The target is a GAF domain-containing protein from Lentzea.

Target sequence: MAMDDLRRLLDSVVATAQHVTSARAGSVALVEGGELVFRSATGPQGHALIGVRLPIGSGIAGYAVSSGQAIALDDVREDPRFARDLAESLGYVPRGIVAVPLDTDDEVVGVLELLDPAGEVELDVLSLLARQAALSITLARAFGALTGDTEAAELAKRLSRLGDRERLLVRAFLDYVG

Starting minibinder sequence: EEVSEEALEEAEEEFEEEFEELSEDPDVTDADLWFLYRAIYRRYIGDPADNPPAYLRFQRLFRRLMRRYLRR

Modelled complex:
């Protein structure tokens, strides 16, 4: 999947999530090299948010990524996880935040956030959108590795998830080519 | 900087023990458990960028414990 296609998918996911929640703003940040990097955003300060990098443990987003749990907060100003200084530096301090991890079951690859949603929040719908985004990101990253560099770390990660039978087959192949 | 298997196992054992103890407190919050995760992670592992396999392994433990905690 080309990066332009992934960006368009993420923009569609954010737009859909913003629409169904009537949120003032929405965003997706991806886990990249120990950081959260905003790759899609809407709302009053959305354009300024694209490309912003945060430590992976930052704020409500960091909680969602670390825990793998979706969270909906009506008033983040009372929550000790909220990164108030960051929000102030961006010129928009929300009251409510919904954060849904982009979860592939093996890892959390990012987070979908909605700011100041109105009315009822359908976490099941957001979770479906987040799952689709997570799978698309995983495919895009795997495609990049196959068409570019294959790193030993990525191969080791794939091998570590194999069952006993698959490990025997891989071992036999490595012995043959060796 | 690479984290040894022994250090990672020690971190996991300590985290699981402290998580279970803290989760028995009727006043505990999800934020408290996350702050515990962050404190132990930083002490034993450090920066996620420096050791991605250790980060993912420790995160999987936290996710597993949180699912169990939230279902009780």
């Amino acid at each position: 999947m080309a990066m332009d296609d992934l960006r368009r998918l993420l923009d569609s996911v954010v737009a859909t999530a913003q629409h169904v929640t009537s949120a003032r703003a929405g965003s997706v940040a991806l886990v990249e090299g120990g950081e959260l990097v905003f790759r899609s955003a809407t709302g009053p300060q959305g354009h300024a948010l694209i490309g912003v990098r945060l430590p992976i443990g930052s704020g409500i987003a960091g909680y969602a990524v670390s825990s793998g749990q979706a969270i909906a907060l009506d008033d983040v100003r009372e929550d000790p996880r909220f990164a108030r200084d960051l929000a102030e530096s961006l010129g928009y301090v929300p009251r409510g935040i919904v954060a849904v991890p982009l979860d592939t079951d093996d890892e959390v690859v990012g987070v979908l956030e909605l700011l100041d949603p109105a009315g009822e929040v359908e976490l099941d719908v957001l979770s479906l959108l987040a799952r689709q985004a997570a799978l698309s990101i995983t495919l895009a990253r795997a495609f990049g590795a196959l068409t570019g560099d294959t790193e030993a770390a990525e191969l080791a990660k794939r091998l570590s998830r194999l069952g006993d039978r698959e490990r025997l087959l891989v071992r036999a192949f490595l012995d043959y080519v060796g | 900087e690479e984290v040894s298997e022994e250090a990672l196992e020690e971190a996991e054992e300590e985290f699981e023990e402290e998580f279970e103890e803290l989760s028995e407190d009727p006043d505990v919050t999800d934020a408290d458990l996350w702050f515990l995760y962050r404190a132990i992670y930083r002490r034993y592992i450090g920066d996620p960028a420096d050791n991605p396999p250790a980060y993912l392994r420790f995160q999987r433990l936290f996710r597993r414990l949180m699912r169990r905690y939230l279902r009780r």

All structures and binding effects described here are computed predictions, not measurements.

## Candidate 1

Mutating the binder from W to F at position 34 and Y to W at position 69 is predicted to improve binding. F34 loses tryptophan's hydrogen bond to target S66 but lies against target G57, G62, Y63, S66 and R81. Nearby, binder D30 gains a hydrogen bond to target Y63 and a salt bridge with target R81. Position 69 makes no lasting contact, so a better fit of the smaller ring is the likelier, though unproven, cause. This candidate becomes the parent sequence.

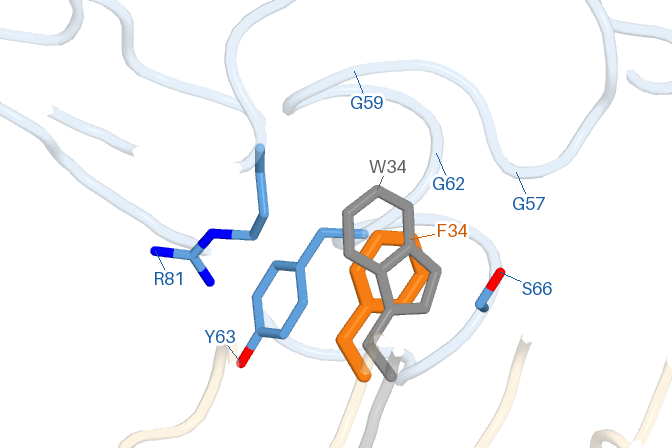
W to F at position 34 near target Y63, S66 and R81, with the old side chain gray, the new one orange and target residues blue. Only one of the repeated predictions is pictured each time, with dashes for its possible hydrogen bonds; the text goes by what most predictions agree on, which may be fewer bonds.

## Candidate 2

With F to Y at position 35, R to W at position 38 and F to V at position 62, the modelled interaction gets much weaker. Y35 adds a hydrogen bond to the backbone of target P80, but W38 loses one to target G57, and V62 hardly reaches target S66 and S67. W38 also lies against target G57 and S66, which binder F34 now leaves, suggesting crowding. The parent sequence stays.

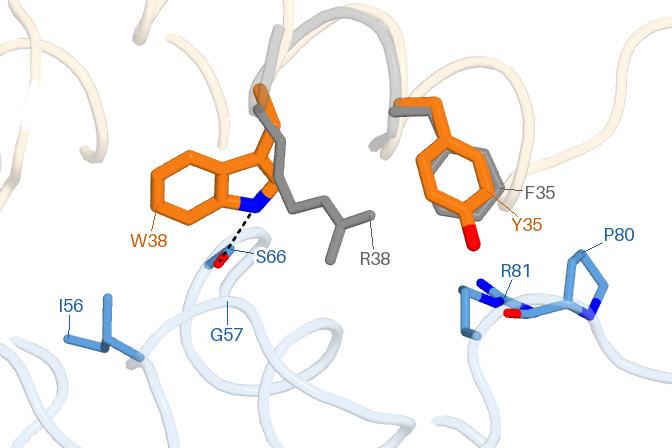
R to W at position 38 and F to Y at position 35, near target G57, S66 and P80.

## Candidate 3

Combining A to Y at position 31 with F to L at position 34 greatly underperforms in silico and is dropped. No reliable bound arrangement emerges. In the parent sequence both positions touch target R81, so added bulk at 31 or the missing ring at 34 could be responsible.

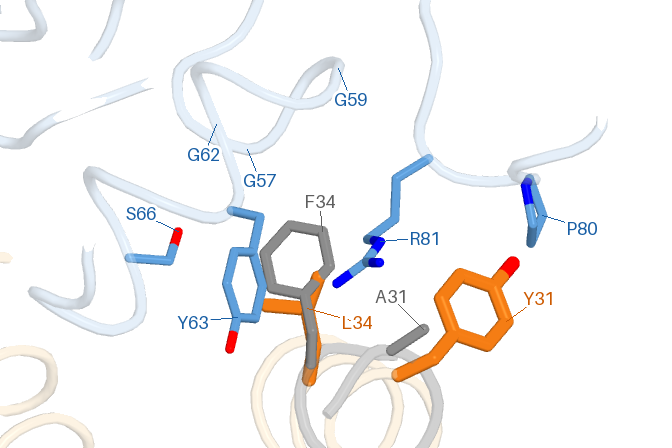
F to L at position 34 and A to Y at position 31, near target Y63 and R81.

## Candidate 4

F to L at position 34, now with A to K at position 49, is predicted to weaken binding sharply. L34 still touches target Y63 and R81 but loses target G57, G62 and S66, while K49 reaches target G33, G34 and E35. Glycines leave backbone exposed, and a flat ring probably covers that surface better than branched leucine. Neither mutation is kept.

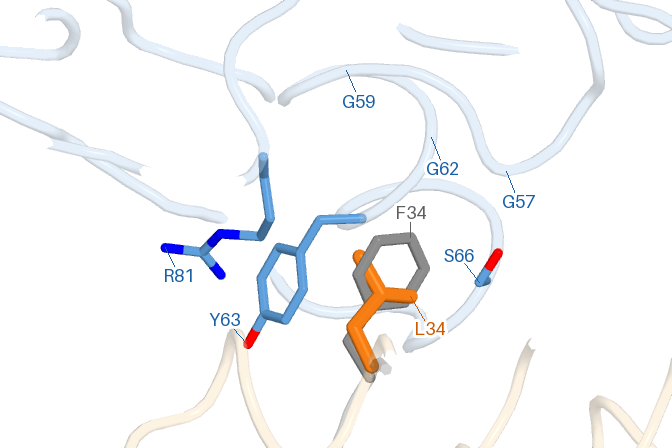
F to L at position 34, near target G57, G62 and Y63.

## Candidate 5

A to S at position 31, F to I at position 34 and F to V at position 62 are predicted to destabilize the complex severely and are discarded. The binder cannot be placed with confidence. Two interface rings give way to short, branched side chains, plausibly leaving gaps around target S66.

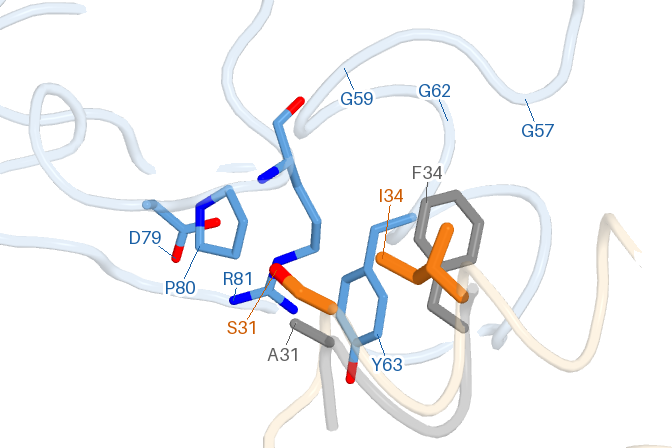
F to I at position 34 and A to S at position 31, overlaid on the parent pose near target Y63 and R81.

## Candidate 6

This candidate carries D to Q at position 30, P to W at position 53 and R to W at position 60, and it underperforms in silico. Q30 hydrogen-bonds to target Y63 and R81 but, being neutral, forms no salt bridge. W60 preserves the hydrogen bond to the backbone of target D106, and position 53 stays off the interface. The lost charge pair is one plausible cause. The parent sequence stands.

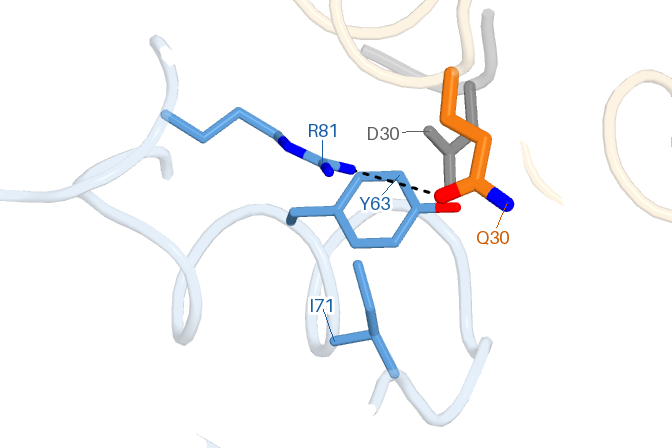
D to Q at position 30, near target Y63, I71 and R81.

## Candidate 7

A to S at position 49, R to K at position 60 and L to A at position 70 leave predicted binding about the same and are not adopted. S49, like alanine, only grazes target G33 and G34. K60 loses the hydrogen bond to target D106, and A70 largely withdraws from target Q69. These contacts may be dispensable, or offset by gains such as binder M66 meeting target S67 and Q69.

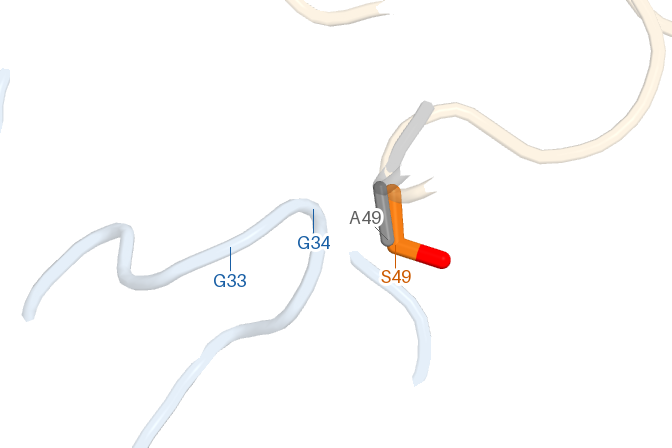
A to S at position 49, near target G33 and G34.

## Candidate 8

The modelled interaction gets far weaker with V to D at position 3 and F to A at position 34, so neither is kept. No dependable pose results. Binder V3 has no lasting target contact in the parent sequence, which points toward position 34, where a methyl group can cover little of the ring's footprint.

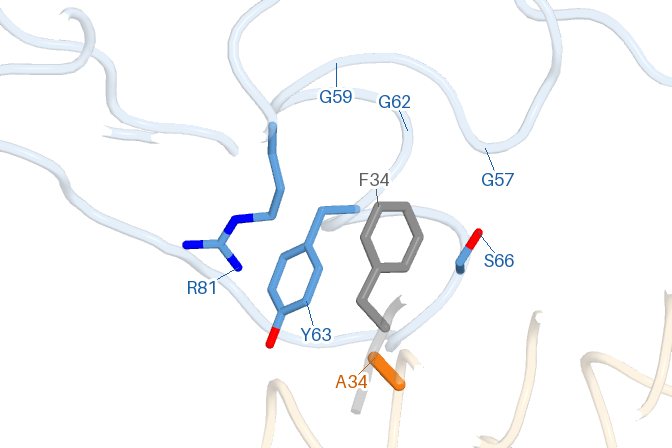
F to A at position 34, near target G62, Y63 and S66.

## Candidate 9

D to L at position 30 with A to V at position 49 is predicted to impair binding greatly and is rejected. The binder's placement becomes uncertain. Leucine resembles aspartate in shape but can supply neither the hydrogen bond to target Y63 nor the salt bridge with target R81, which may explain the loss.

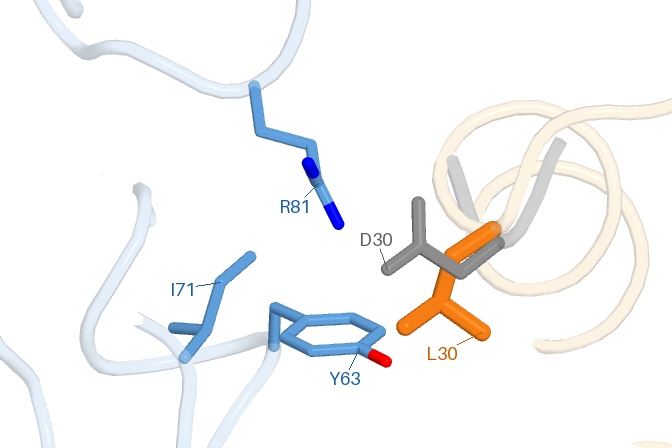
D to L at position 30, overlaid on the parent pose near target Y63 and R81.

## Candidate 10

Pairing R to K at position 38 with P to M at position 48 outperforms the parent sequence in silico. K38 preserves the hydrogen bond to the backbone of target G57. M48 rests against target I56, which proline only skims, and binder A49 settles against target G34. A longer, flexible nonpolar side chain may suit I56, though the mutations are not tested separately. Both enter the parent sequence.

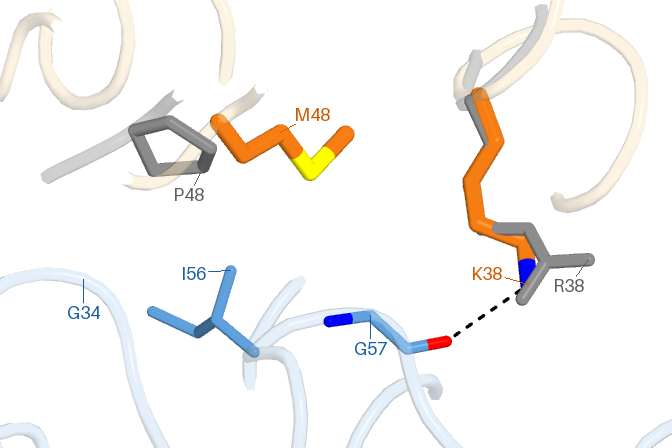
R to K at position 38 and P to M at position 48, near target G34, I56 and G57.

## Candidate 11

D to Y at position 30 and R to Q at position 67 are predicted to destabilize the complex greatly and are dropped. No trustworthy pose is available. Binder R67 only brushes target Q69 in the parent sequence, so the likelier problem is bulky, neutral tyrosine replacing the charge partner of target R81.

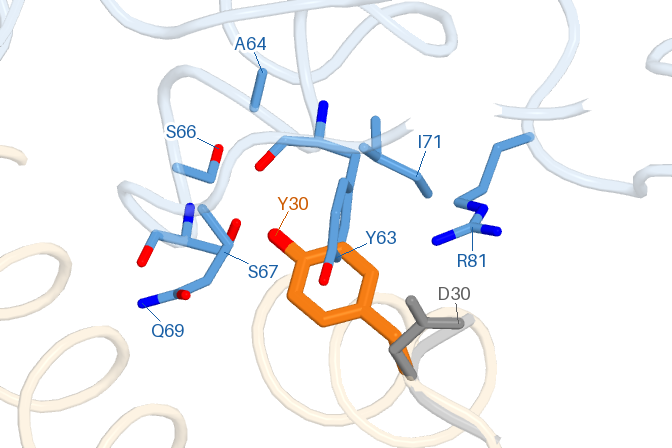
D to Y at position 30, overlaid on the parent pose near target Y63, I71 and R81.

## Candidate 12

With L to M at position 8, A to E at position 49 and R to K at position 67, the modelled interaction is essentially unchanged. Position 8 stays off the interface, E49 touches target G34 as alanine does, and K67 remains at the fringe of target Q69. Binder R60 loses its hydrogen bond to target D106 without evident cost. The parent sequence is retained.

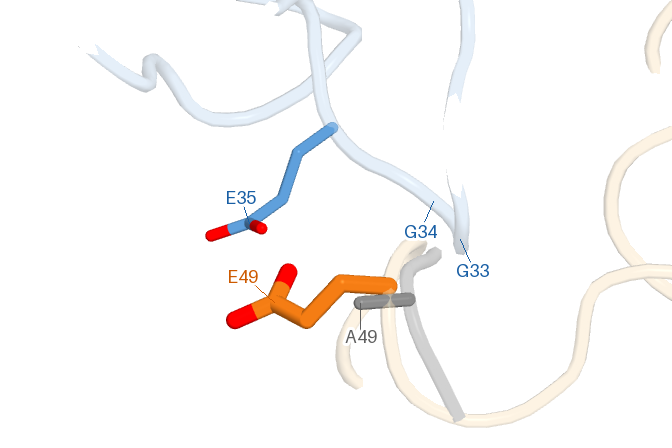
A to E at position 49, near target G33, G34 and E35.

## Candidate 13

E to T at position 2, L to K at position 56 and L to V at position 70 make little difference to predicted binding. K56 forms salt bridges with target D106 and E107, V70 maintains contact with target Q69, and position 2 has no steady partner. Exposed salt bridges often yield little because water competes for the charges, and binder R60 again loses its hydrogen bond. These mutations are not adopted here.

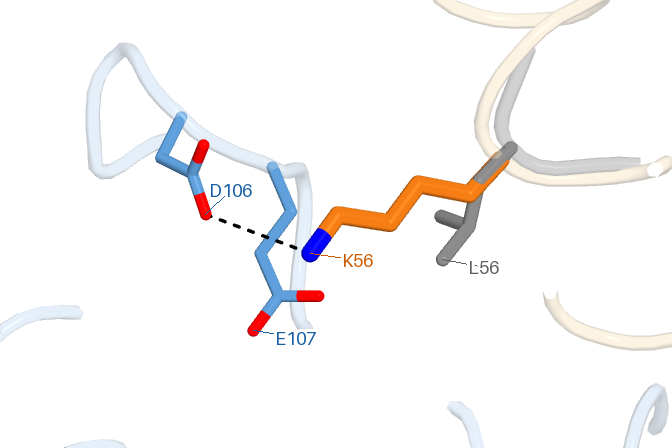
L to K at position 56, near target D106 and E107.

## Candidate 14

Y to F at position 37, L to K at position 56 and L to V at position 70 are together predicted to strengthen binding. F37 lies against target S66 as tyrosine does, K56 pairs with target E107, and V70 touches target Q69. Binder Y55 gains a hydrogen bond to target S66, and binder P52 meets target G33.

Candidate 13 differs only at position 37 and the noncontacting position 2, which points to F37, at least in this combination. Removing its hydroxyl may free target S66 to bond with binder Y55. All three mutations join the parent sequence.

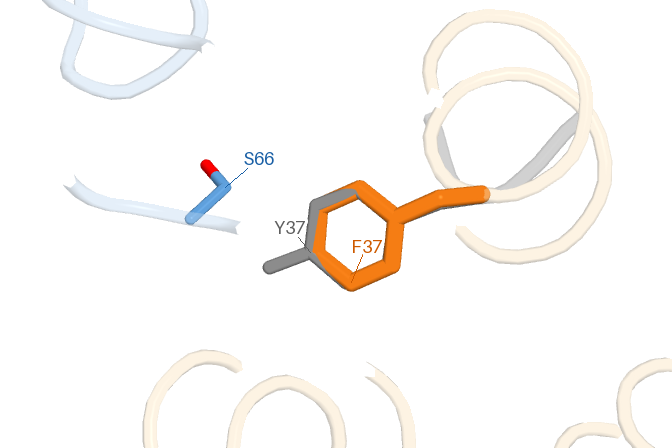
Y to F at position 37, near target S66.

## Candidate 15

After D to K at position 47, Y to I at position 55 and Q to M at position 59, the modelled interaction gets much weaker, and the parent sequence stays. The bound arrangement is unreliable. Binder D47 has no steady contact to lose, but the nonpolar replacements cannot reproduce the hydrogen bonds from Y55 to target S66 and from Q59 to the backbone of target V65, a possible cause.

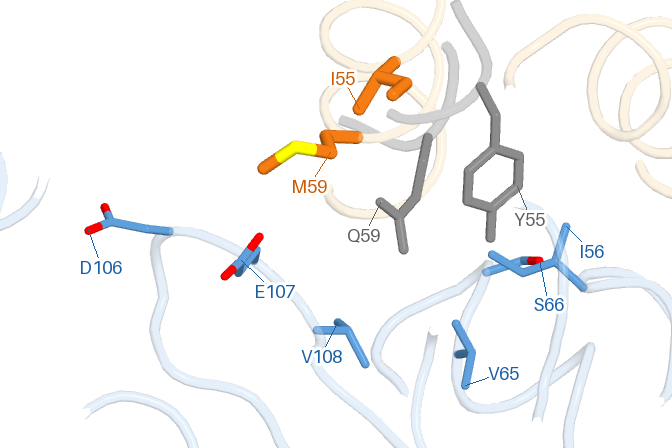
Q to M at position 59 and Y to I at position 55, overlaid on the parent pose near target I56, V65 and S66.

## Candidate 16

A candidate with F to M at position 37, M to Y at position 48 and R to L at position 63 underperforms heavily in silico and is discarded. It cannot be positioned reliably. It removes a ring beside target S66, adds bulk beside target I56 and eliminates the salt bridge with target D103, any of which could contribute.

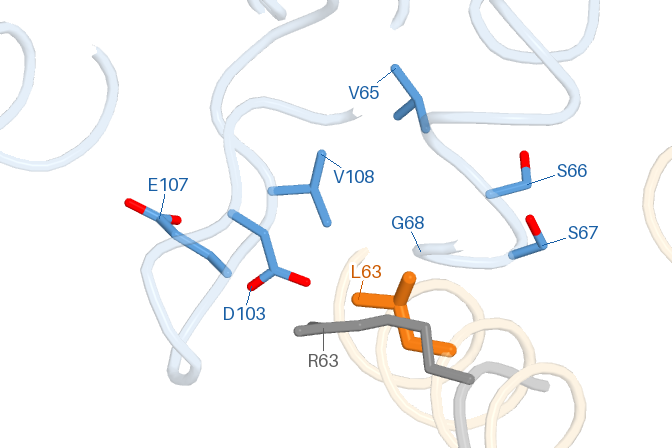
R to L at position 63, overlaid on the parent pose near target S67, D103 and V108.

## Candidate 17

F to L at position 37 with K to R at position 56 is predicted to impair binding severely, and neither is kept. Without a credible pose, contacts cannot settle why. Arginine preserves the charge facing target E107, so losing the ring against target S66 seems the likelier cause.

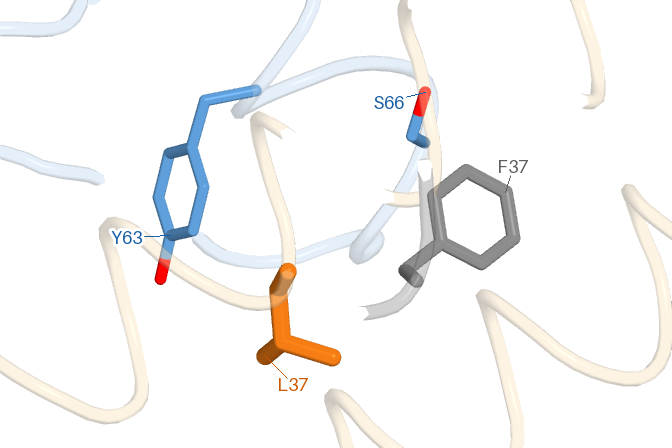
F to L at position 37, overlaid on the parent pose near target Y63 and S66.

## What the predictions favor

Candidate 14 is the best design overall and is predicted to bind far better than the starting sequence. It combines the mutations of candidates 1, 10 and 14.

Final sequence: EEVSEEALEEAEEEFEEEFEELSEDPDVTDADLFFLFKAIYRRYIGDMADNPPAYKRFQRLFRRLMRRWVRR

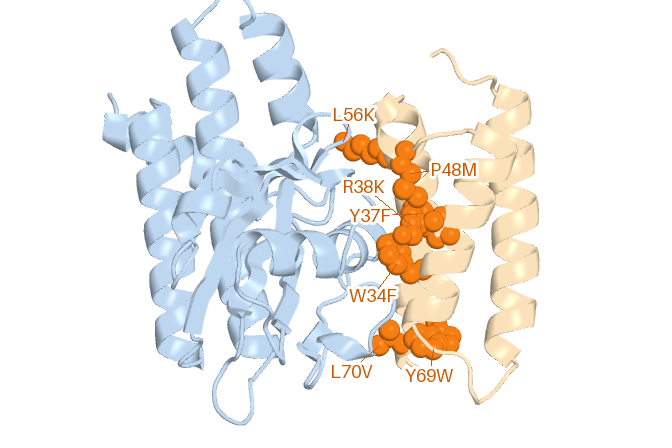
The final complex, with the target pale blue, the binder pale orange and side chains that differ from the start as orange spheres.

The predictions favor aromatic rings around the target's G62 to S67 stretch. On the binder's second helix, phenylalanine appears preferable to tryptophan at position 34 and to tyrosine at 37. Beside these rings, the best design has an acidic D30 for target Y63 and R81, a small A31 and an aromatic F35 against target R81, and a hydrogen-bond donor at 38 for the backbone of target G57. In the following loop, flexible, nonpolar M48 covers target I56.

On the third helix, the favored design retains Y55 and Q59 for hydrogen bonds to target S66 and V65, F62 against target S66 and S67, and positively charged R63 opposite target D103. Binder positions 49, 60, 67 and 70 appear more tolerant, and extra salt bridges from position 56 bring no clear predicted gain.

The predictions argue against nonaromatic side chains at 34 and 37 and against neutral ones at 30. They also caution against shrinking F62, placing large rings at 31 or 38, and making 55, 59 or 63 nonpolar. Because every candidate combines mutations, each of these preferences remains an inference.